The target is a bacterial DUF4926 domain-containing protein, and the sequence shown may be a single domain of it. The binding site lies across several of its strands and the loops beside them.

Target sequence: MKPELYQEIVLKEDWEEFNLHRGDIATLIDFVPSPTGGEDGAILEVFNVRGEAIALVTVPVSSIESLGVKQQPAGDKSPAS

Starting design, a helical minibinder of 86 residues: NSLSKRELVIMLIKSALKFLEKYIKLIDEKEFNEMVKIIEETVRRARKRIREEDLDEEEIRKFIDEELEEIEKDFEEIIEKKLKKQ

Backbone model:
């Protein structure tokens, strides 16, 4: 299942070449086909802690996943009884 | 139809990637990496200039058009060099 464009994604593995690590969050900008017919690439926009875009990187699609639905802060879900 | 500075940079990225995709079946990993590097460097320069010079939307659009023309020329040169080696 492919993440949607312009949504946040999380890296599943380290990319030391880009100074990125498993768990880092980026924004998915686009996909690009592999020239060798292999796995598609994901084009990511990387942000610093201040929310500023600092880099554009390309990683395999299998190395990213949609930022999982995080439970809202406590207090948003009523328990069913 | 006003776009934010970030949206304009994203438009640059998407347009450059469309140019790359047009050539995807004509290149291998070497040319692909060269093209991606050109896009990355162009975007880095664009972000820096837009931030440092406080460009308005019209100035940014003109700059982006110029950068896309340069990217297209760079990509065509990469392709021509690859074909010339045949």
């Amino acid at each position: 299942m492919k993440p949607e464009l312009y949504q946040e994604i999380v890296l599943k593995e380290d990319w030391e070449e880009f100074n990125l690590h498993r768990g880092d969050i980026a924004t998915l900008i686009d996909f690009v086909p592999s020239p060798t017919g292999g796995e598609d690439g994901a084009i990511l926009e990387v942000f610093n802690v201040r929310g500023e875009a600092i880099a554009l990187v390309t990683v395999p699609v299998s190395s990213i996943e949609s930022l999982g639905v995080k439970q809202q802060p406590a207090g948003d879900k009523s328990p069913a009884s | 139809n006003s776009l934010s500075k970030r949206e304009l940079v994203i438009m640059l990225i998407k347009s450059a990637l469309k140019f790359l995709e047009k050539y995807i079946k004509l290149i291998d990993e070497k040319e692909f990496n060269e093209m991606v590097k050109i896009i990355e460097e162009t975007v880095r320069r664009a972000r820096k200039r837009i931030r440092e010079e406080d460009l308005d939307e019209e100035e940014i659009r003109k700059f982006i058009d110029e950068e896309l023309e340069e990217i297209e020329k760079d990509f065509e040169e990469i392709i021509e060099k690859k074909l010339k080696k045949q």

The target's site offers hydrophobic side chains (Ile29, Val32, Ile43, Phe47 and Leu56), acidic ones (Asp30 and Glu45), and a proline-rich loop running from Pro33 to Thr36. All structures and effects on binding described here come from computation, not experiment. Each mutant is made from, and compared with, the parent sequence, meaning the best design so far.

## F32P

Does F32P help, hurt or make no difference?

It is predicted to hurt badly. In the parent sequence, Phe32 on the binder's second helix rests against target Val32 and Pro35, but the mutant cannot be placed reliably on the target. Proline removes the aromatic ring and lacks the backbone NH used in helical hydrogen bonds, so it probably costs both packing and local shape.

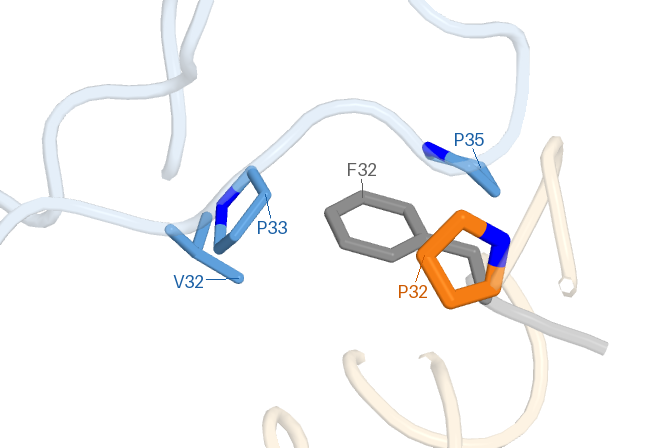
F32P laid onto the parent's pose near target Val32, Pro33 and Pro35, with the old side chain gray, the new one orange and target residues blue. In every panel, a dashed line is a polar contact in that particular model; some don't hold up in repeat predictions, and the text doesn't count them.

## R6M and R47E

Is the binder worse than the parent sequence after R6M and R47E?

Yes, its predicted binding is far worse, with no dependable pose. Both binder arginines originally form salt bridges with target Glu45, while Arg6 also lies against Phe47 and Arg47 against Ala53. Removing both positive charges and putting an acid near Glu45 plausibly turns attraction into repulsion, though the two effects cannot be separated.

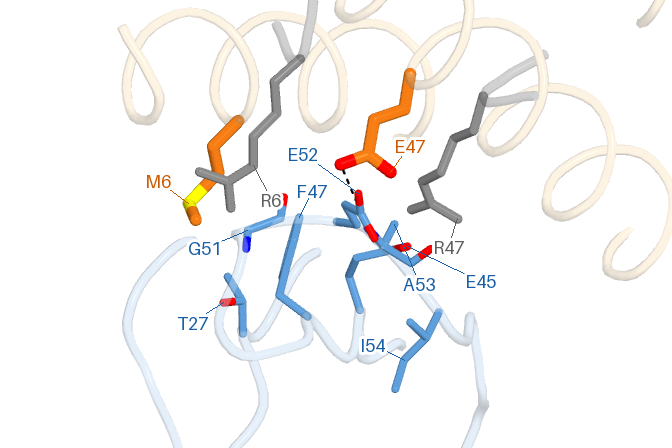
R6M and R47E, with target residues including Glu45, Phe47 and Ala53.

## E29K

How does E29K affect affinity for the target?

Predicted affinity decreases. Glu29, on the binder's second helix, sits against target Thr36, whereas lysine only grazes Pro35. Elsewhere, binder Arg6 loses its contacts with target Glu45 and Phe47, which suggests that the charge reversal shifts how the binder sits.

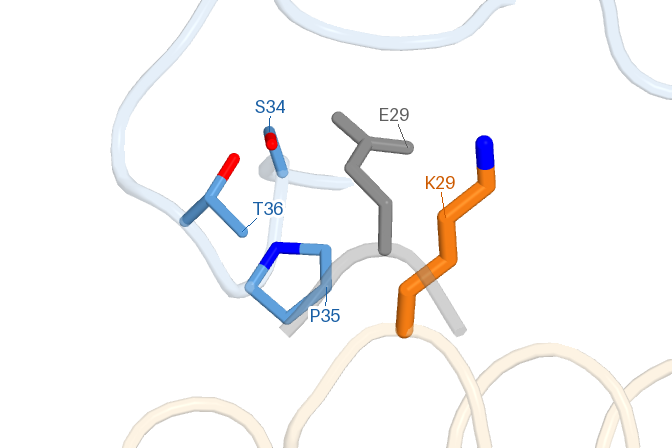
E29K beside target Ser34, Pro35 and Thr36.

## I27K

Does I27K compromise binding relative to the parent sequence?

Yes, modelled binding is weaker. Ile27, in a binder loop, brushes target Pro35, and lysine makes similarly faint contact with Pro35 and Thr36. Packing is lost between binder Lys14 and target Asp30, and between binder Ile24 and target Ser34. A charged side chain may suit this spot beside a proline less well than a hydrophobic one.

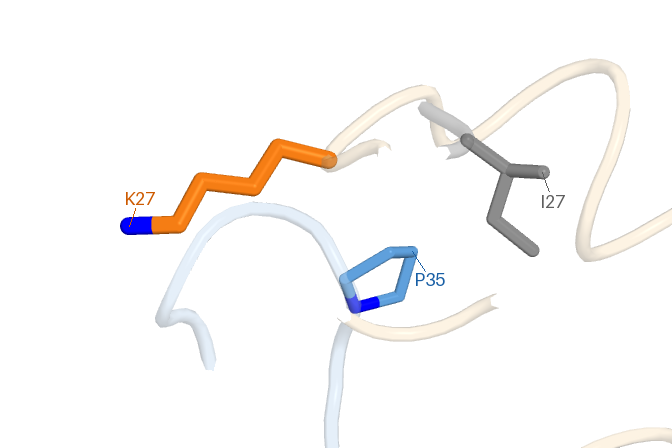
I27K near target Pro35, with the parent binder laid onto the mutant's pose.

## K14F and I24H

Are K14F and I24H together helpful, harmful or neutral?

The prediction is that they are very harmful, and no convincing complex emerges. Lys14, on the binder's first helix, forms a salt bridge with target Asp30 and hydrogen bonds to Tyr6 and the backbone of Ile29. A phenylalanine side chain can do none of this. Further along that helix, the more polar histidine replaces an isoleucine nestled against target Pro33, Ser34 and Pro35. Either change could be responsible.

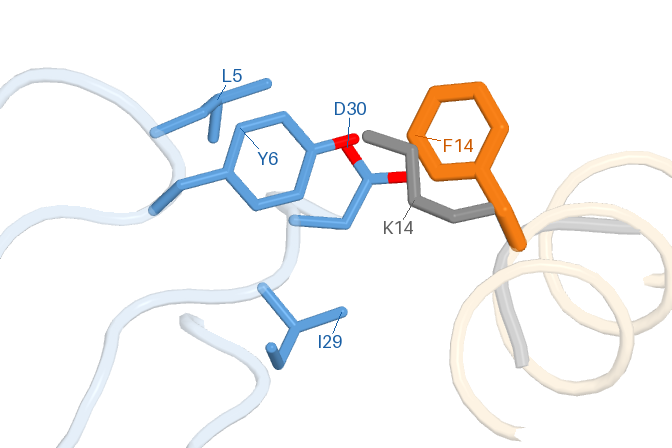
K14F laid onto the parent's pose, among target Leu5, Tyr6, Ile29 and Asp30.

## R6F

Does R6F make a worse binder than the parent sequence?

Yes, it is expected to bind worse. At this first-helix position, phenylalanine keeps the contact with target Phe47 but gives up the salt bridge to Glu45. Packing between the aromatic rings apparently does not repay the lost charge pair.

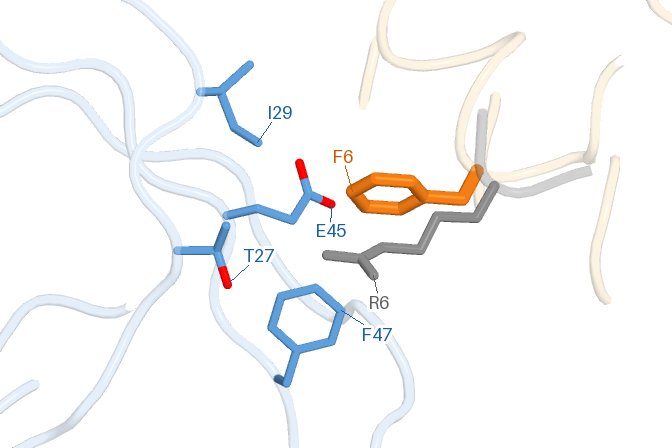
R6F with target Thr27, Ile29, Glu45 and Phe47.

## I24V

What does I24V do to affinity?

Computed affinity falls. Valine still meets target Pro33 and Pro35, but no longer Ser34. Being one carbon smaller than isoleucine, it probably fills the space against this loop less completely.

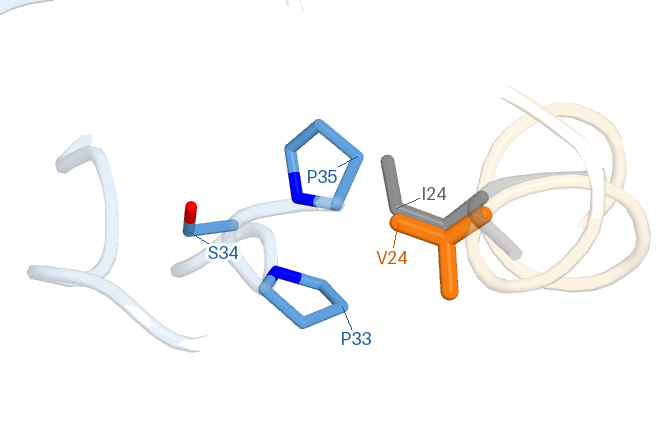
I24V against target Pro33, Ser34 and Pro35.

## I27L

Is binding compromised by I27L?

No, it is predicted to match the parent sequence, which stays unchanged. Leucine skims target Pro35 just as isoleucine does and preserves the hydrophobic character of this loop position. Binder Ile24 loses its contact with target Ser34, so that contact alone seems not to be decisive.

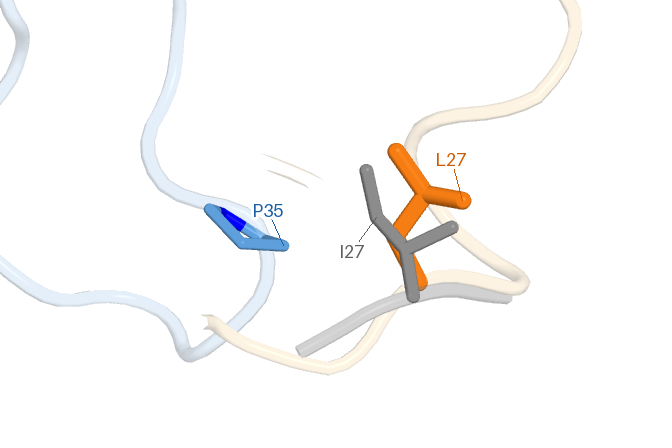
I27L next to target Pro35.

## R47W

Does R47W help, hurt or leave binding as it is?

It hurts predicted binding severely, leaving the binder's placement uncertain. Arg47, on the second helix, pairs with target Glu45 and leans on Ala53. Tryptophan has no charge, and its bulky fused rings may be unable to fit here while offering Glu45 a polar partner.

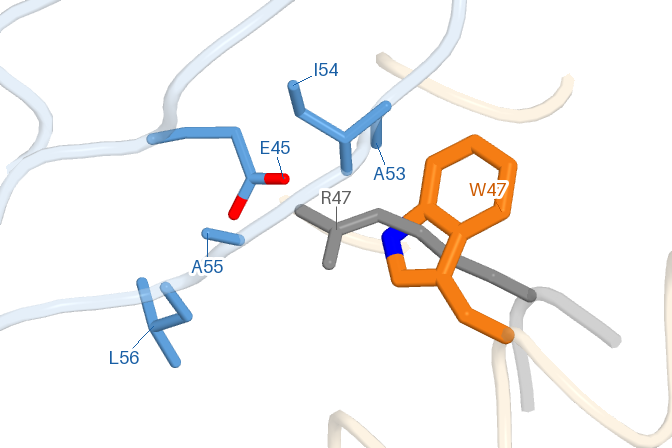
R47W with target Glu45 and the stretch from Ala53 to Leu56.

## E21W

Is the E21W mutant a poorer binder than the parent sequence?

Yes, it is predicted to be far poorer, and it has no trustworthy pose. Glu21, on the binder's first helix, originally lies against target Pro33. Tryptophan might crowd the loop there, but the original contact does not by itself explain so large a loss.

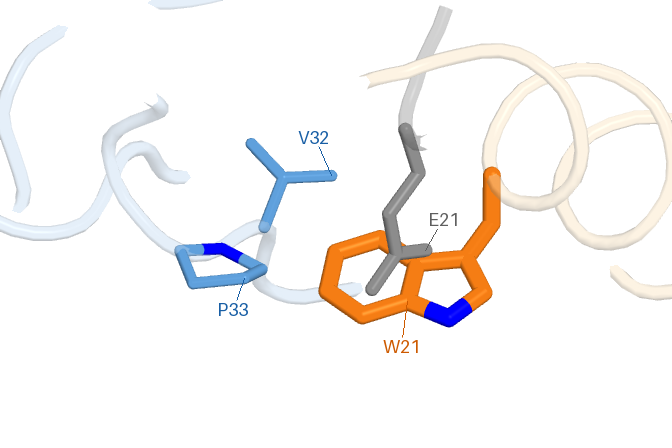
E21W beside target Val32 and Pro33.

## K14A and R47K

How does affinity respond to K14A with R47K?

Modelled affinity drops sharply, and no reliable bound arrangement is found. Alanine removes the amino group that binder Lys14 presents to target Tyr6, Ile29 and Asp30. Lysine at binder position 47 stays positive but has less reach than arginine toward target Glu45. K14A is the more drastic change chemically, but its share of the loss is unknown.

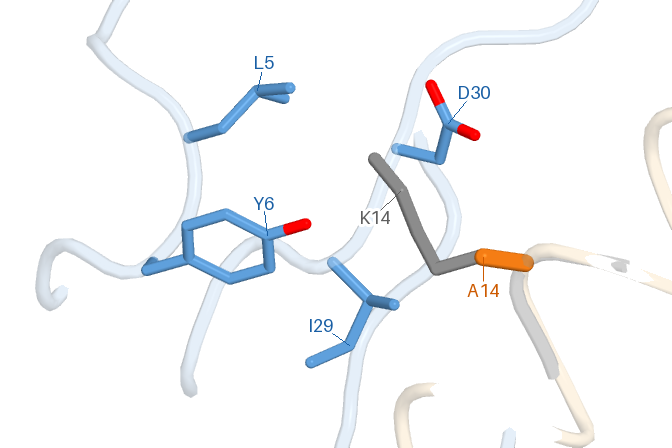
K14A laid onto the parent's pose, near target Leu5, Tyr6, Ile29 and Asp30.

## I24V and E29L

Do I24V and E29L together compromise binding?

Yes, predicted binding suffers. Binder Val24 again reaches only the prolines of the target loop, and Leu29 trades glutamate's packing against Thr36 for glancing contacts with Pro35 and Thr36. Binder Lys14 also loses its packing against target Asp30. I24V is unfavorable alone, and E29L does not rescue it.

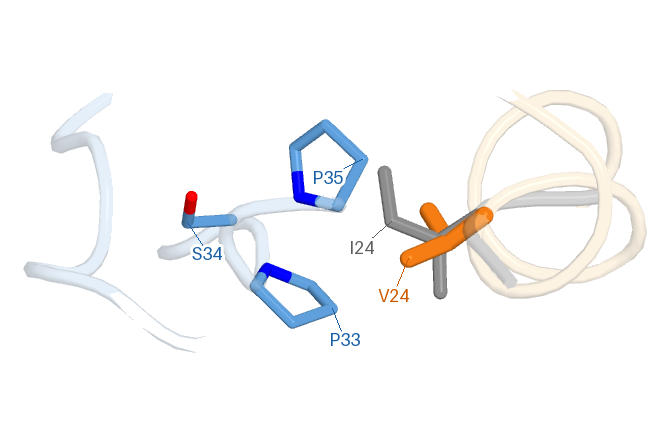
I24V in the double mutant, with target Pro33, Ser34 and Pro35.

## D28G and V36I

Do D28G and V36I help, hurt or change nothing?

They help predicted binding, and this mutant replaces the starting design as the parent sequence. On the binder's second helix, Val36 only brushes target Thr58, while the larger isoleucine also lightly touches Val32 and Ile43. In the binder loop, Gly28 grazes target Pro35 as aspartate does. Extra hydrophobic coverage or a more flexible turn could explain the gain, but neither substitution is tested alone.

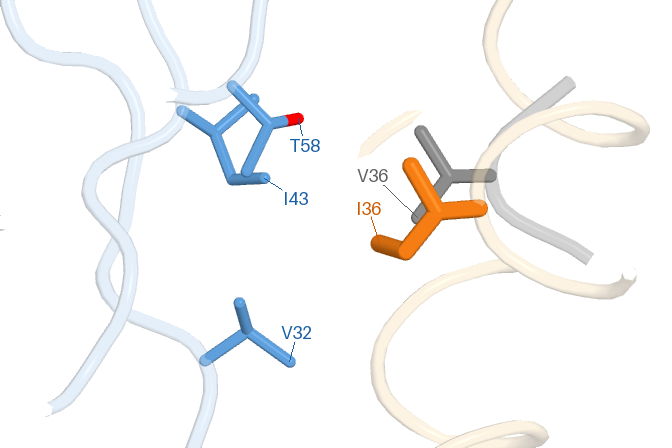
V36I with target Val32, Ile43 and Thr58.

## R47Y

Is the binder worse than its parent sequence after R47Y?

No, it is predicted to bind far better, and R47Y is carried forward. Tyrosine exchanges the salt bridge with target Glu45 for a hydrogen bond and packs against Glu45, Ala53, Ile54 and Ala55. Binder Arg6 gains packing against Glu45, while binder Arg51 now meets target Glu52 and hydrogen bonds to the backbone of Ala53.

A single ring tipped with a hydroxyl seems able to cover this surface and still satisfy the acid. Tryptophan, tried in the earlier parent sequence, is wider and holds its hydrogen bond donor elsewhere, which may explain the contrast.

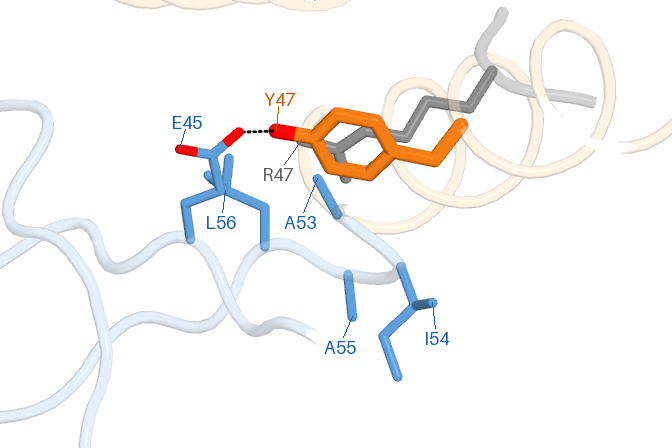
R47Y with target Glu45, Ala53, Ile54, Ala55 and Leu56.

## E29D

What is the effect of E29D on affinity?

There is no discernible effect on computed affinity, and the substitution is not kept. In the current parent sequence, binder Glu29 only skims target Pro35. The shorter aspartate retains the negative charge and forms a hydrogen bond to target Thr36, which may gain little over bonding to water.

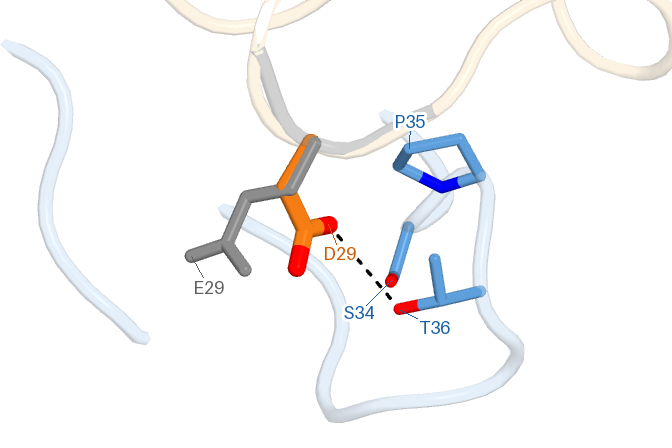
E29D near target Ser34, Pro35 and Thr36.

## R6K and I24A

Does combining R6K with I24A compromise binding?

Yes, the predicted loss is large. Binder Lys6 preserves the salt bridge to target Glu45 but not arginine's packing against Glu45 and Phe47. Binder Ala24 has no lasting contact with the target, and binder Glu21 also comes away from Pro33. Packing thus thins in separate parts of the interface, and both may contribute.

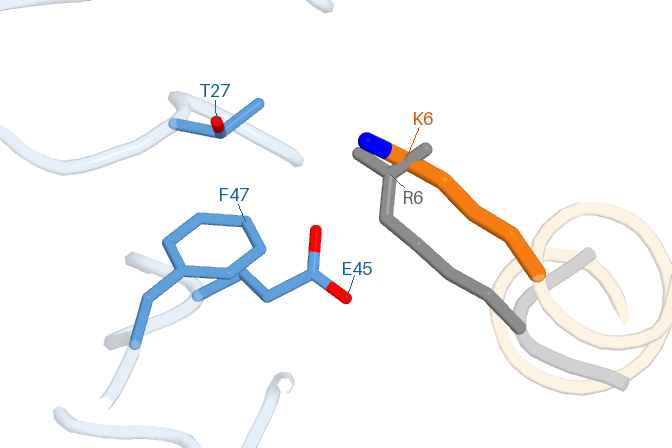
R6K with target Thr27, Glu45 and Phe47.

## N1S and D65K

Is the pair N1S and D65K helpful, harmful or neutral?

It is predicted to be neutral, so the parent sequence stands. Neither the binder's first residue nor position 65, on its third helix, makes sustained contact with the target before or after, which probably explains why even a charge reversal is tolerated.

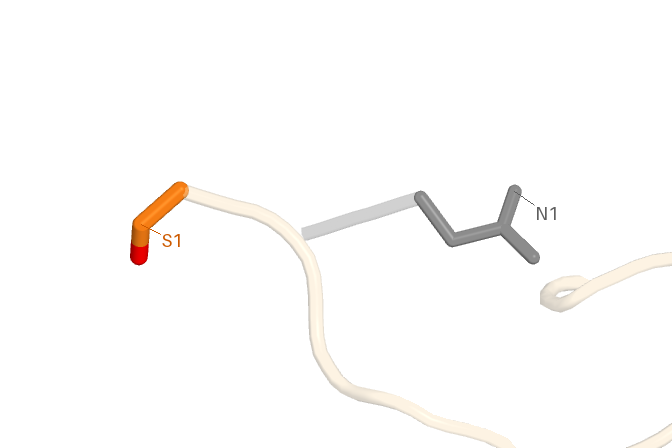
N1S with the parent binder laid onto the mutant's pose and no target residue close enough to draw.

## G28E and I39M

Do G28E and I39M leave the binder worse than the parent sequence?

No, it is expected to bind about the same, and neither is adopted. Binder Glu28 brushes target Pro35 just as glycine does. On the second helix, Met39 turns isoleucine's faint contact with target Leu56 into packing against both Ile43 and Leu56. Binder Lys14 gains packing against target Tyr6, while binder Ile24 loses Ser34. The added contacts bring no clear net benefit.

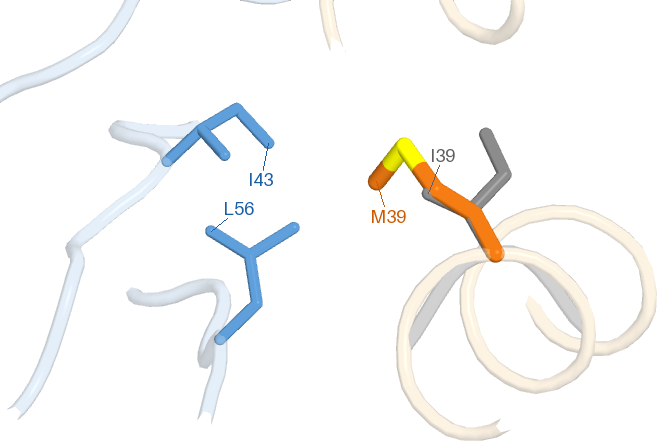
I39M beside target Ile43 and Leu56.

## M11I

How does M11I affect affinity for the target?

Predicted affinity is essentially unchanged, and methionine stays. Position 11 is on the binder's first helix, but neither side chain engages the target steadily. The contact between binder Ile24 and target Ser34 again disappears without evident cost.

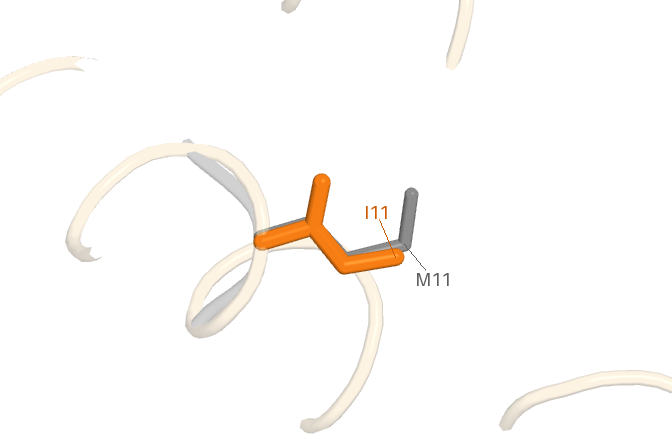
M11I, with no target residue near enough to be shown.

## The final design

The best design carries D28G, V36I and R47Y. It is predicted to bind far better than the starting design, with a confidently modelled interface.

Final sequence: NSLSKRELVIMLIKSALKFLEKYIKLIGEKEFNEMIKIIEETVRRAYKRIREEDLDEEEIRKFIDEELEEIEKDFEEIIEKKLKKQ

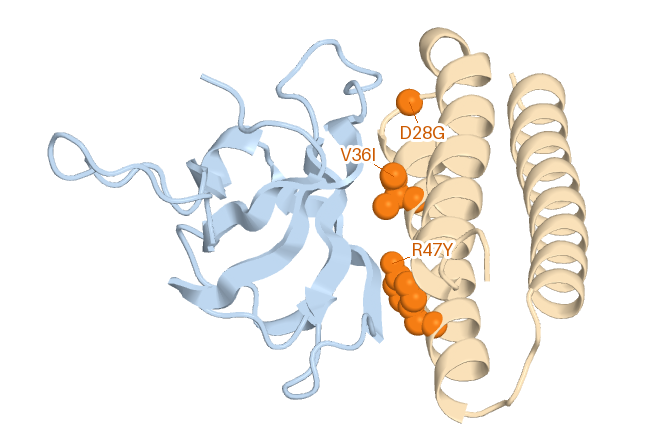
The whole final complex, with the target pale blue, the binder pale orange and side chains that differ from the start as orange spheres.

## What does this target want from a binder?

The predictions favor a hydrophobic center flanked by side chains that combine packing with polar bonds. In the center, binder Ile10, Ile13, Leu17 and Val43 cover target Ile29, Ile43 and Leu56. Binder Ile36, introduced together with Gly28, adds light contact nearby.

Target Glu45 is best served by arginine at binder position 6 and tyrosine at 47, both of which also pack against neighboring residues. Target Asp30 and Tyr6 appear to want a positively charged donor such as Lys14, although that position is only changed alongside others. Binder Glu40 and Arg51 add hydrogen bonds to target Thr58 and Ala53, respectively. At the target's proline-rich loop, the predictions favor substantial hydrophobic side chains, namely binder Ile24 and Phe32.

On the binder, they argue against shrinking position 24, removing the charge at 6, placing lysine at 27 or 29, tryptophan at 21 or 47, or proline at 32. The substitutions tried at positions with no steady target contact leave predicted binding about where it is.